Target, a type II toxin-antitoxin system RelE/ParE family toxin from Methanosarcinales: MSFDVLVLPELFDRIPSELKQHIKSAIKELNDPFPGSGGNKKEIKGAGKVSYRLRVGNFRIFYNVDKDEKKVYVFDILTAEQAHKKYGRL

Starting antibody Fv, numbered sequentially along each chain: VH: EVQLVESGGGLVQPGGSLRLSCAASGFTFSDYWMNWVRQAPGKGLEWVGQIGYWLNDYTTHYAESVKGRFTISRDDSKNSLYLQMNSLKTEDTAVYYCARLNFGRTISIDYWGQGTTVTVSS VL: DIVMTQTPLSLSVTPGQPASISCKSSQSVLFGDRGSALNWVLQKPGQSPQRLIYEASNRASGVPDRFSGSGSGTDFTLKISRVEAEDVGVYYCMQSLRLPTFGQGTKLEIK

Structure prediction before any mutation:
């Protein structure tokens, strides 16, 4: 039940260099993308679609899951503050 | 500038083996999935296979026509993609292209190499 | 596998006239609400393939605005508003939502 993880290439350029390894390691855990007992993965409902969020310290990593192809698509990496401004009230 | 340069093509007999290389430059190679695509003489494009990156533990996928005979690998420290071809058949004769997969808003192949020619003939 | 079907397989066009190529996929290639993972690739004579259109309608860098793509889901069209001599080659649609697959190609020639 291992999912392939893809990240928009430009998102790696946004991560501070001292945090890059930590964030990349956390993203690798999205090979198991669904929320579990750990609480760092959460389903985020929007207008007619389902997205997910992975919490990594002060960062929020947003992704979609294609269950049929077993793929995870990371489309945003934001600080908690940026995430509230961009996706806050649904 | 993004560049992909294939090498290692040549003439080989049926049942033989050949190893192709693709040298990448102008981008962070380790951040991209990579593909092999081939084109038989006078024919269309045929996807051969792909390899993920470190996030995917370098998982590979292959077209049914090459499964079990071809192996894709990469060396991120050398910015290089490889195709090991075993048990070659005459229908494997083609120009082989290295191609980069880009995940933008959707997914696309955005850059192609110049190709290397493999001829499988008795 | 998602089968990509192009029509026509061959076009012969007078310079300055429009051209249109249809591509149909056997399954939807929509990636949620992010758009279609549908690409157009041009292979000019003696050259390697190069990306022309991605996400069904976005022109790749350096592609003239006489090229336009449209469609969503399963039905797609590439249009050239005014064909020029440099447009000669084989046009492929391909999907990249799943394991990549290509259409048969459409050969464009000048009358």
């Amino acid at each position: 039940m291992s999912f392939d993880v893809l990240v928009l290439p430009e998102l790696f350029d946004r991560i501070p260099s001292e945090l890059k390894q930590h964030i990349k390691s956390a993203i690798k855990e999205l090979n198991d993308p669904f929320p579990g007992s750990g609480g760092n993965k959460k389903e985020i409902k929007g207008a007619g679609k389902v997205s997910y969020r992975l919490r990594v310290g002060n960062f929020r990593i947003f992704y979609n899951v294609d269950k049929d192809e077993k793929k995870v698509y990371v489309f945003d990496i934001l600080t908690a503050e940026q995430a509230h401004k961009k996706y806050g009230r649904l | 500038e993004v560049q992909l340069v294939e090498s290692g093509g040549g003439l080989v007999q049926p049942g033989g083996s050949l190893r192709l290389s693709c040298a990448a430059s102008g981008f962070t190679f380790s951040d991209y999935w990579m593909n092999w695509v081939r084109q038989a003489p006078g024919k269309g494009l045929e996807w051969v296979g792909q390899i993920g990156y470190w996030l995917n533990d370098y998982t590979t996928h292959y077209a049914e026509s090459v499964k079990g005979r071809f192996t894709i690998s990469r060396d991120d420290s050398k910015n290089s993609l490889y195709l090991q071809m075993n048990s070659l058949k005459t229908e494997d004769t083609a120009v082989y292209y290295c191609a980069r997969l880009n995940f933008g808003r959707t997914i696309s192949i955005d850059y192609w190499g110049q190709g290397t020619t493999v001829t499988v003939s008795s | 596998d998602i089968v990509m079907t192009q029509t026509p397989l061959s076009l012969s066009v007078t310079p300055g006239q429009p051209a249109s190529i249809s591509c149909k996929s056997s399954q939807s290639v929509l990636f949620g609400d992010r758009g279609s993972a549908l690409n157009w690739v041009l292979q000019k004579p003696g050259q390697s393939p190069q990306r022309l259109i991605y996400e069904a309608s976005n022109r790749a860098s350096g592609v003239p605005d006489r090229f336009s793509g449209s469609g969503s889901g399963t039905d797609f069209t590439l249009k050239i508003s005014r064909v020029e001599a440099e447009d000669v080659g084989v046009y492929y649609c391909m999907q990249s939502l799943r394991l990549p697959t290509f259409g048969q190609g459409t050969k464009l020639e000048i009358k």

All structures here are computed, so every effect on binding is a prediction rather than a measurement.

## Candidate 1: light Asp33 to Gly

In CDR-L1, light Asp33 lies against target Lys49 and forms a salt bridge with it. Of the starting design, which serves as the first reference, and the Gly variant, the better predicted binder is the reference. The variant cannot be placed reliably on the target. Losing the charge pair, or loosening the loop, may be responsible.

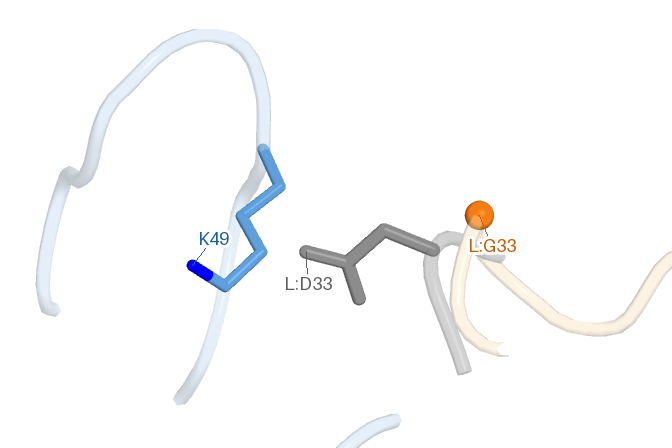
Light Asp33 to Gly, overlaid on the earlier pose, with the old side chain gray, the new residue orange and target Lys49 blue. Only one of the repeated predictions is pictured each time, with dashes for its possible hydrogen bonds; the text follows the consensus of the predictions, so the two can differ.

## Candidate 2: heavy Tyr32 to Glu

Heavy Tyr32, in CDR-H1, rests on Pro9 in a target helix. Predicted binding with Glu worsens. No dependable pose emerges, but a charged carboxylate is probably a poor substitute for an aromatic face against proline's nonpolar ring.

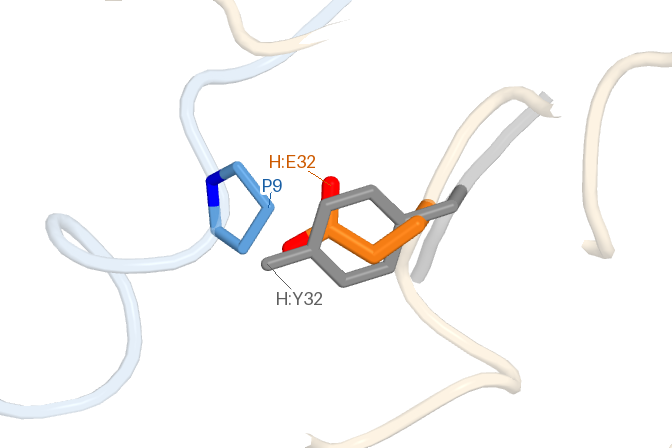
Heavy Tyr32 to Glu, with target Pro9.

## Candidate 3: heavy Asn56 to Asp

Heavy Asn56, in CDR-H2, hydrogen-bonds to the backbone of Val5 in a target strand. The takeaway for this swap is that modelled binding deteriorates. The variant's placement is uncertain. Asp lacks the amide hydrogens of Asn and may be unable to satisfy a backbone carbonyl.

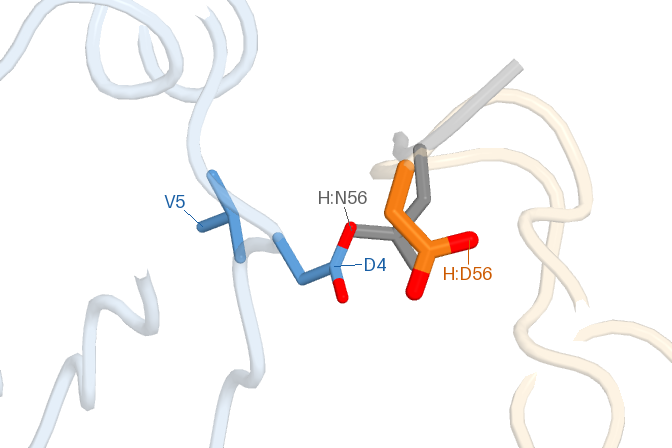
Heavy Asn56 to Asp, with target Asp4 and Val5.

## Candidate 4: heavy Tyr53 to Asn

Heavy Tyr53, in CDR-H2, hydrogen-bonds to the target backbone at Val5 and Val7. What the swap produces is essentially unaltered predicted binding, and the reference stays. Asn makes no persistent contact, while heavy Asn56 now settles against target Val5, which may offset the loss.

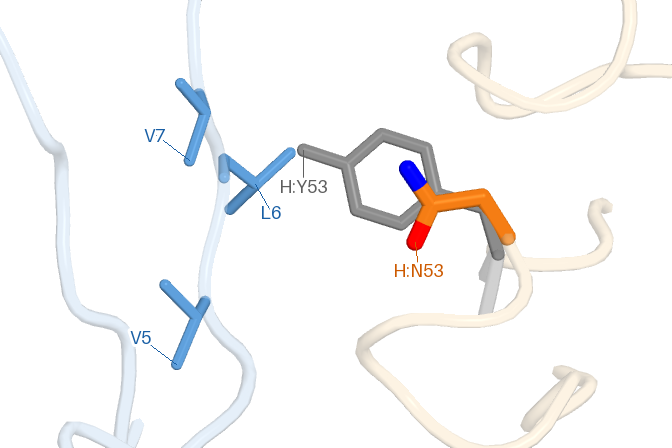
Heavy Tyr53 to Asn, with target Val5, Leu6 and Val7.

## Candidate 5: heavy Gly52 to Lys

Heavy Gly52, in CDR-H2, has no stable contact with the target. Of the reference and the Lys variant, the better predicted binder is by far the variant, which becomes the reference.

Lys lies along target Asp4 and forms a salt bridge with it. Heavy Gly104 gains a backbone hydrogen bond to target Tyr73, and heavy Ile107 and light Phe31 meet target Lys71, while heavy Phe103 gives up its packing against target Val7, Leu8 and Tyr73. The new charge pair likely drives the gain, although these rearrangements may contribute.

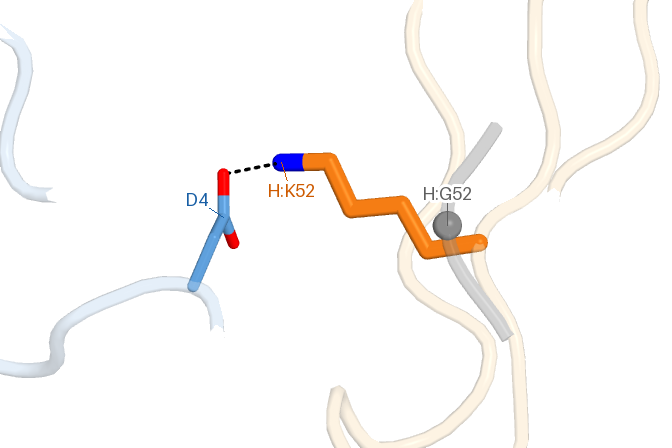
Heavy Gly52 to Lys, with target Asp4.

## Candidate 6: light Leu97 to Val

Light Leu97, in CDR-L3, touches target Glu69 and makes a backbone hydrogen bond to target Lys71. Computed binding with Val holds, and Leu is retained. Val only grazes Lys71, and light Phe31 loses contact with target Asp66, suggesting that these interactions contribute little.

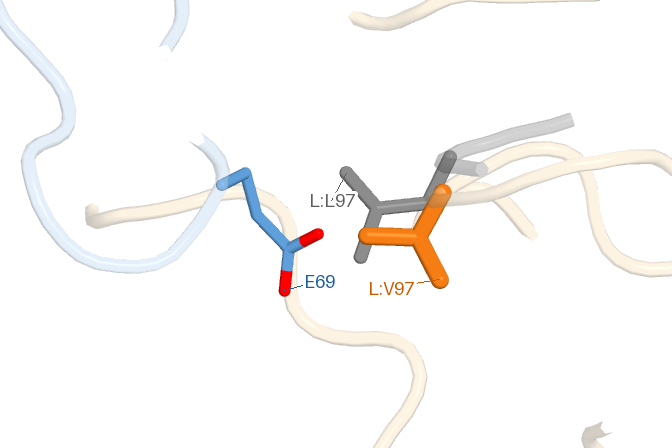
Light Leu97 to Val, with target Glu69.

## Candidate 7: light Arg34 to Tyr

Light Arg34, in CDR-L1, hydrogen-bonds to target Asn64, leans on target Tyr73 and sits near the like charge of target Lys49. The takeaway for Tyr is that predicted binding holds steady, so the reference is unchanged. Tyr preserves both the hydrogen bond and the packing, which may matter more here than a positive charge.

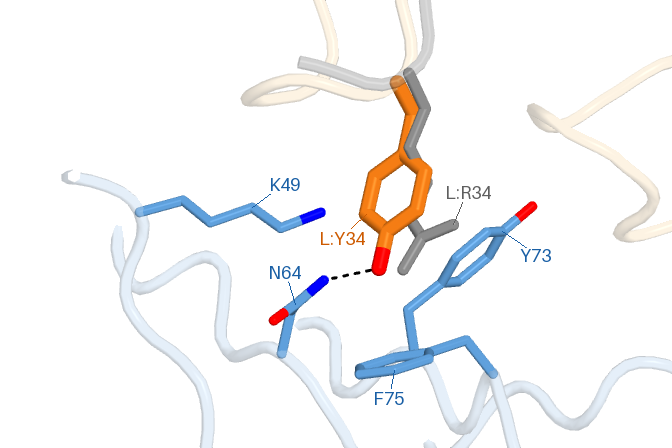
Light Arg34 to Tyr, with target Lys49, Asn64, Tyr73 and Phe75.

## Candidate 8: light Arg34 to Glu

This swap reverses the charge of the same Arg, which contacts target Asn64 and Tyr73 near Lys49. What it produces is much weaker predicted binding. No trustworthy pose results, even though Glu might seem a natural partner for Lys49. Since Tyr is tolerated, Glu may be too short to keep the contacts, or its charge may be unfavorable beside light Asp33.

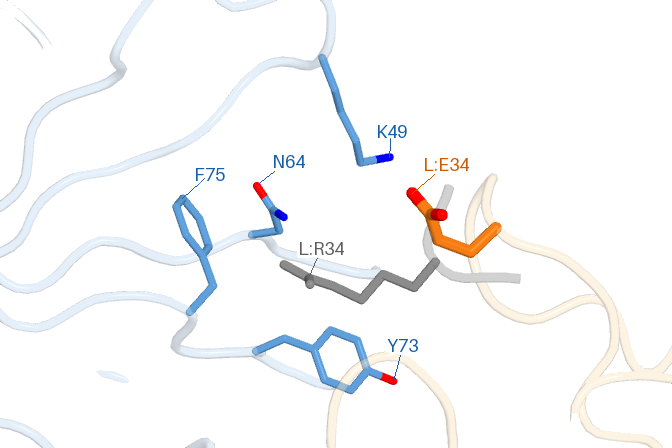
Light Arg34 to Glu, with target Lys49, Asn64, Tyr73 and Phe75.

## Candidate 9: heavy Phe103 to Gln

Heavy Phe103, in CDR-H3, sits against target Leu6 and makes a backbone hydrogen bond to target Tyr73. Between the reference and the Gln variant, the reference is expected to bind better. Gln still reaches Leu6, but the hydrogen bond disappears, as does the contact between light Phe31 and target Asp66. A flexible polar side chain probably suits this nonpolar patch less well.

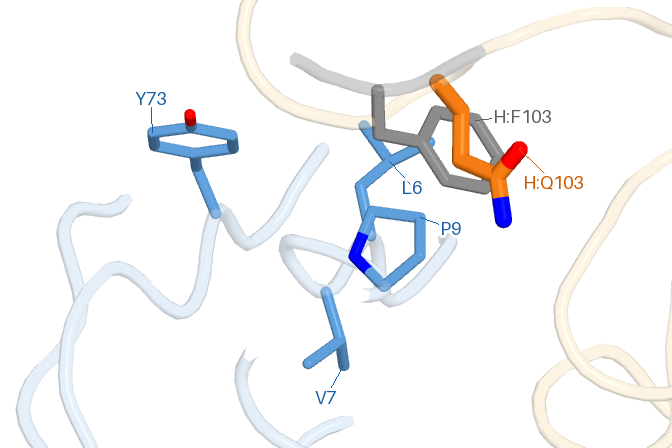
Heavy Phe103 to Gln, with target Leu6, Val7, Pro9 and Tyr73.

## Candidate 10: heavy Asp57 to Gln

Heavy Asp57, in CDR-H2, forms a salt bridge with Lys28 on a target helix. Modelled binding with Gln holds, and Asp stays. Gln only brushes target Ser2 and Asn31, while heavy Trp54 gains contact with Lys28. Either that contact compensates or the salt bridge is worth little, as is common for charge pairs exposed to water.

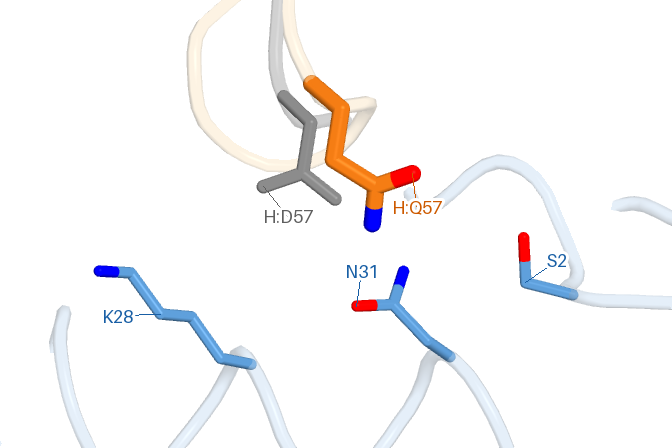
Heavy Asp57 to Gln, with target Ser2, Lys28 and Asn31.

## Candidate 11: heavy Asn102 to Tyr

Heavy Asn102, in CDR-H3, makes no lasting target contact. The takeaway for Tyr is that predicted binding improves, and this candidate becomes the reference. Tyr lies against target Pro9 and Glu10 and hydrogen-bonds to Glu10. Its ring and hydroxyl plausibly suit this pairing of a nonpolar residue with an acidic one, which Asn seems too short to engage.

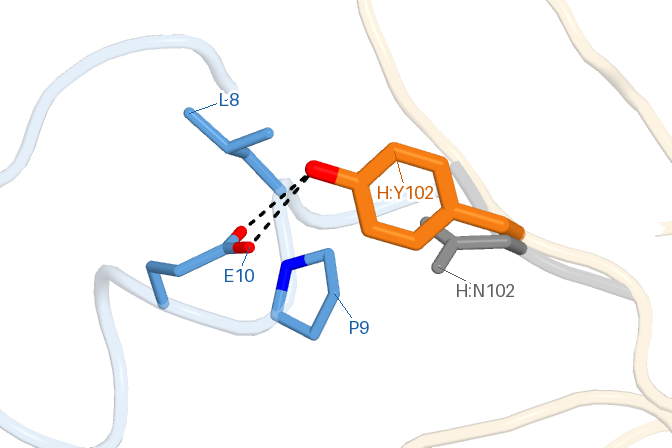
Heavy Asn102 to Tyr, with target Leu8, Pro9 and Glu10.

## Candidate 12: heavy Phe103 to Leu

In the current reference, heavy Phe103 touches target Leu6 and Val7 and keeps its backbone hydrogen bond to target Tyr73. What Leu produces is weaker computed binding. Of those contacts only Leu6 remains, and heavy Asn56 parts from target Asp4. With Gln also falling short, the aromatic ring may be what positions this loop, since hydrophobicity alone appears insufficient.

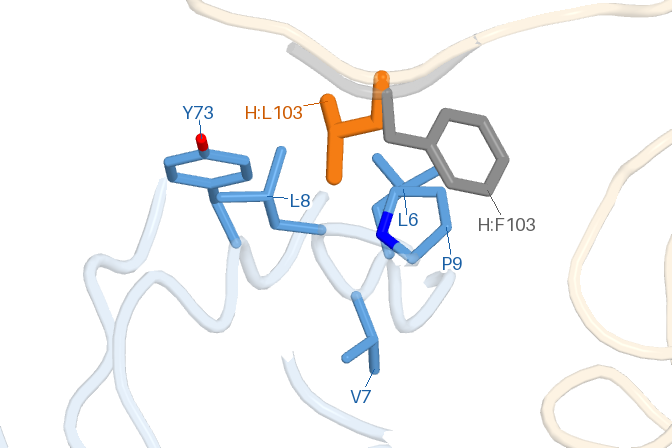
Heavy Phe103 to Leu, with target Leu6, Val7, Leu8, Pro9 and Tyr73.

## Candidate 13: heavy Tyr102 to Lys

Heavy Tyr102 covers target Pro9 and Glu10, hydrogen-bonding to the latter. Of the reference and the Lys variant, the better predicted binder is the reference. Lys finds no steady partner, despite the nearby acid. Heavy Phe103 also loses its backbone hydrogen bond to target Tyr73, and heavy Ile107 leaves target Leu6. Ring packing apparently serves this site better than an opposite charge.

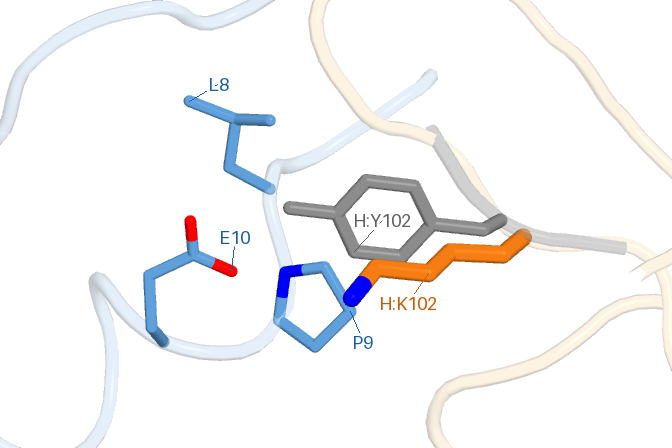
Heavy Tyr102 to Lys, with target Leu8, Pro9 and Glu10.

## Candidate 14: heavy Lys52 to Tyr

Heavy Lys52 rests against target Asp4 in a salt bridge. Predicted binding with Tyr worsens sharply, and Lys is kept. Tyr still touches Asp4 but cannot pair with its charge. Heavy Phe103 and Gly104 lose their backbone hydrogen bonds to target Tyr73, and heavy Ile107 loses target Leu6. New packing by heavy Phe103 on target Leu8 and Tyr73, and by light Phe31 on Tyr73, does not compensate. Taken with Gly, this suggests that the position needs charge more than bulk.

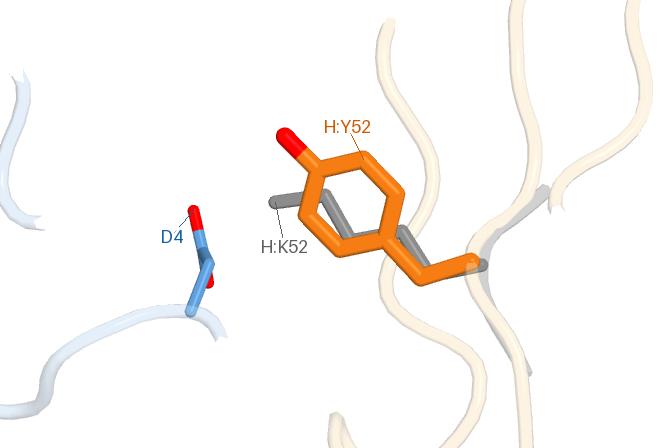
Heavy Lys52 to Tyr, with target Asp4.

## Candidate 15: heavy Trp54 to Phe

Heavy Trp54, in CDR-H2, contacts Lys24 on a target helix. The takeaway for Phe is that modelled binding improves, and the swap is carried forward. Phe meets target Lys24, Ser25 and Lys28, and heavy Leu55 also reaches Lys24. Heavy Asp31 gains a salt bridge with target Lys20, and light Asp33 regains one with target Lys49. Packing is lost between heavy Asn56 and target Asp4, and between light Arg98 and target Glu69. The smaller ring probably lets the loop sit closer to the helix.

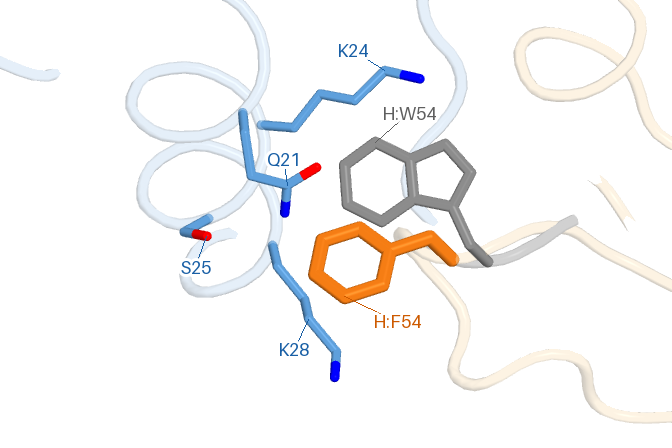
Heavy Trp54 to Phe, with target Gln21, Lys24, Ser25 and Lys28.

## Final design and target preferences

The best design overall combines heavy Gly52 to Lys, Trp54 to Phe and Asn102 to Tyr. It has a confidently modelled interface and is predicted to bind far better than the start.

Final sequence: VH: EVQLVESGGGLVQPGGSLRLSCAASGFTFSDYWMNWVRQAPGKGLEWVGQIKYFLNDYTTHYAESVKGRFTISRDDSKNSLYLQMNSLKTEDTAVYYCARLYFGRTISIDYWGQGTTVTVSS VL: DIVMTQTPLSLSVTPGQPASISCKSSQSVLFGDRGSALNWVLQKPGQSPQRLIYEASNRASGVPDRFSGSGSGTDFTLKISRVEAEDVGVYYCMQSLRLPTFGQGTKLEIK

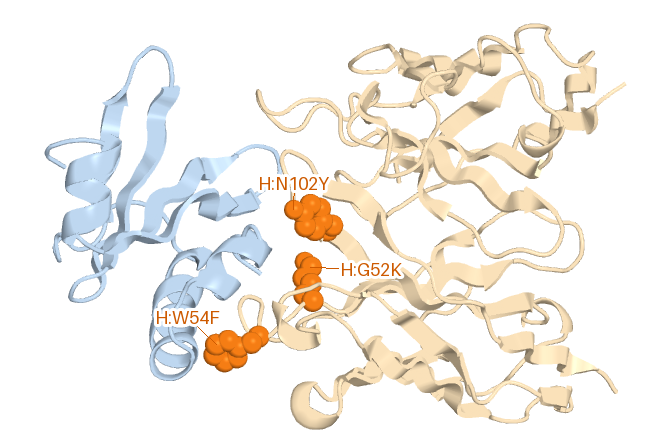
The final complex, with the target pale blue, the binder pale orange and side chains that differ from the start as orange spheres.

The predictions favor a binder whose CDR-H2 and CDR-H3 hold the target from Asp4 to Glu10, along with Tyr73 and the helix bearing Lys24. On the heavy chain, they prefer a positive charge at 52 opposite target Asp4, Phe over Trp at 54 against the helix, Tyr at 102 over target Pro9 and Glu10, and Phe at 103 beside target Leu6. They also favor keeping heavy Tyr32, heavy Asn56 and light Asp33, with a large hydrogen-bonding residue such as Arg or Tyr at light 34. Heavy 53, heavy 57 and light 97 each tolerate the one alternative tried.

The predictions argue against removing the aromatic rings at heavy 32, 102 or 103, trading charge for bulk at heavy 52, and placing an acid at heavy 56 or light 34. A nearby opposite charge on the target is not enough to justify giving up a side chain that already packs and hydrogen-bonds.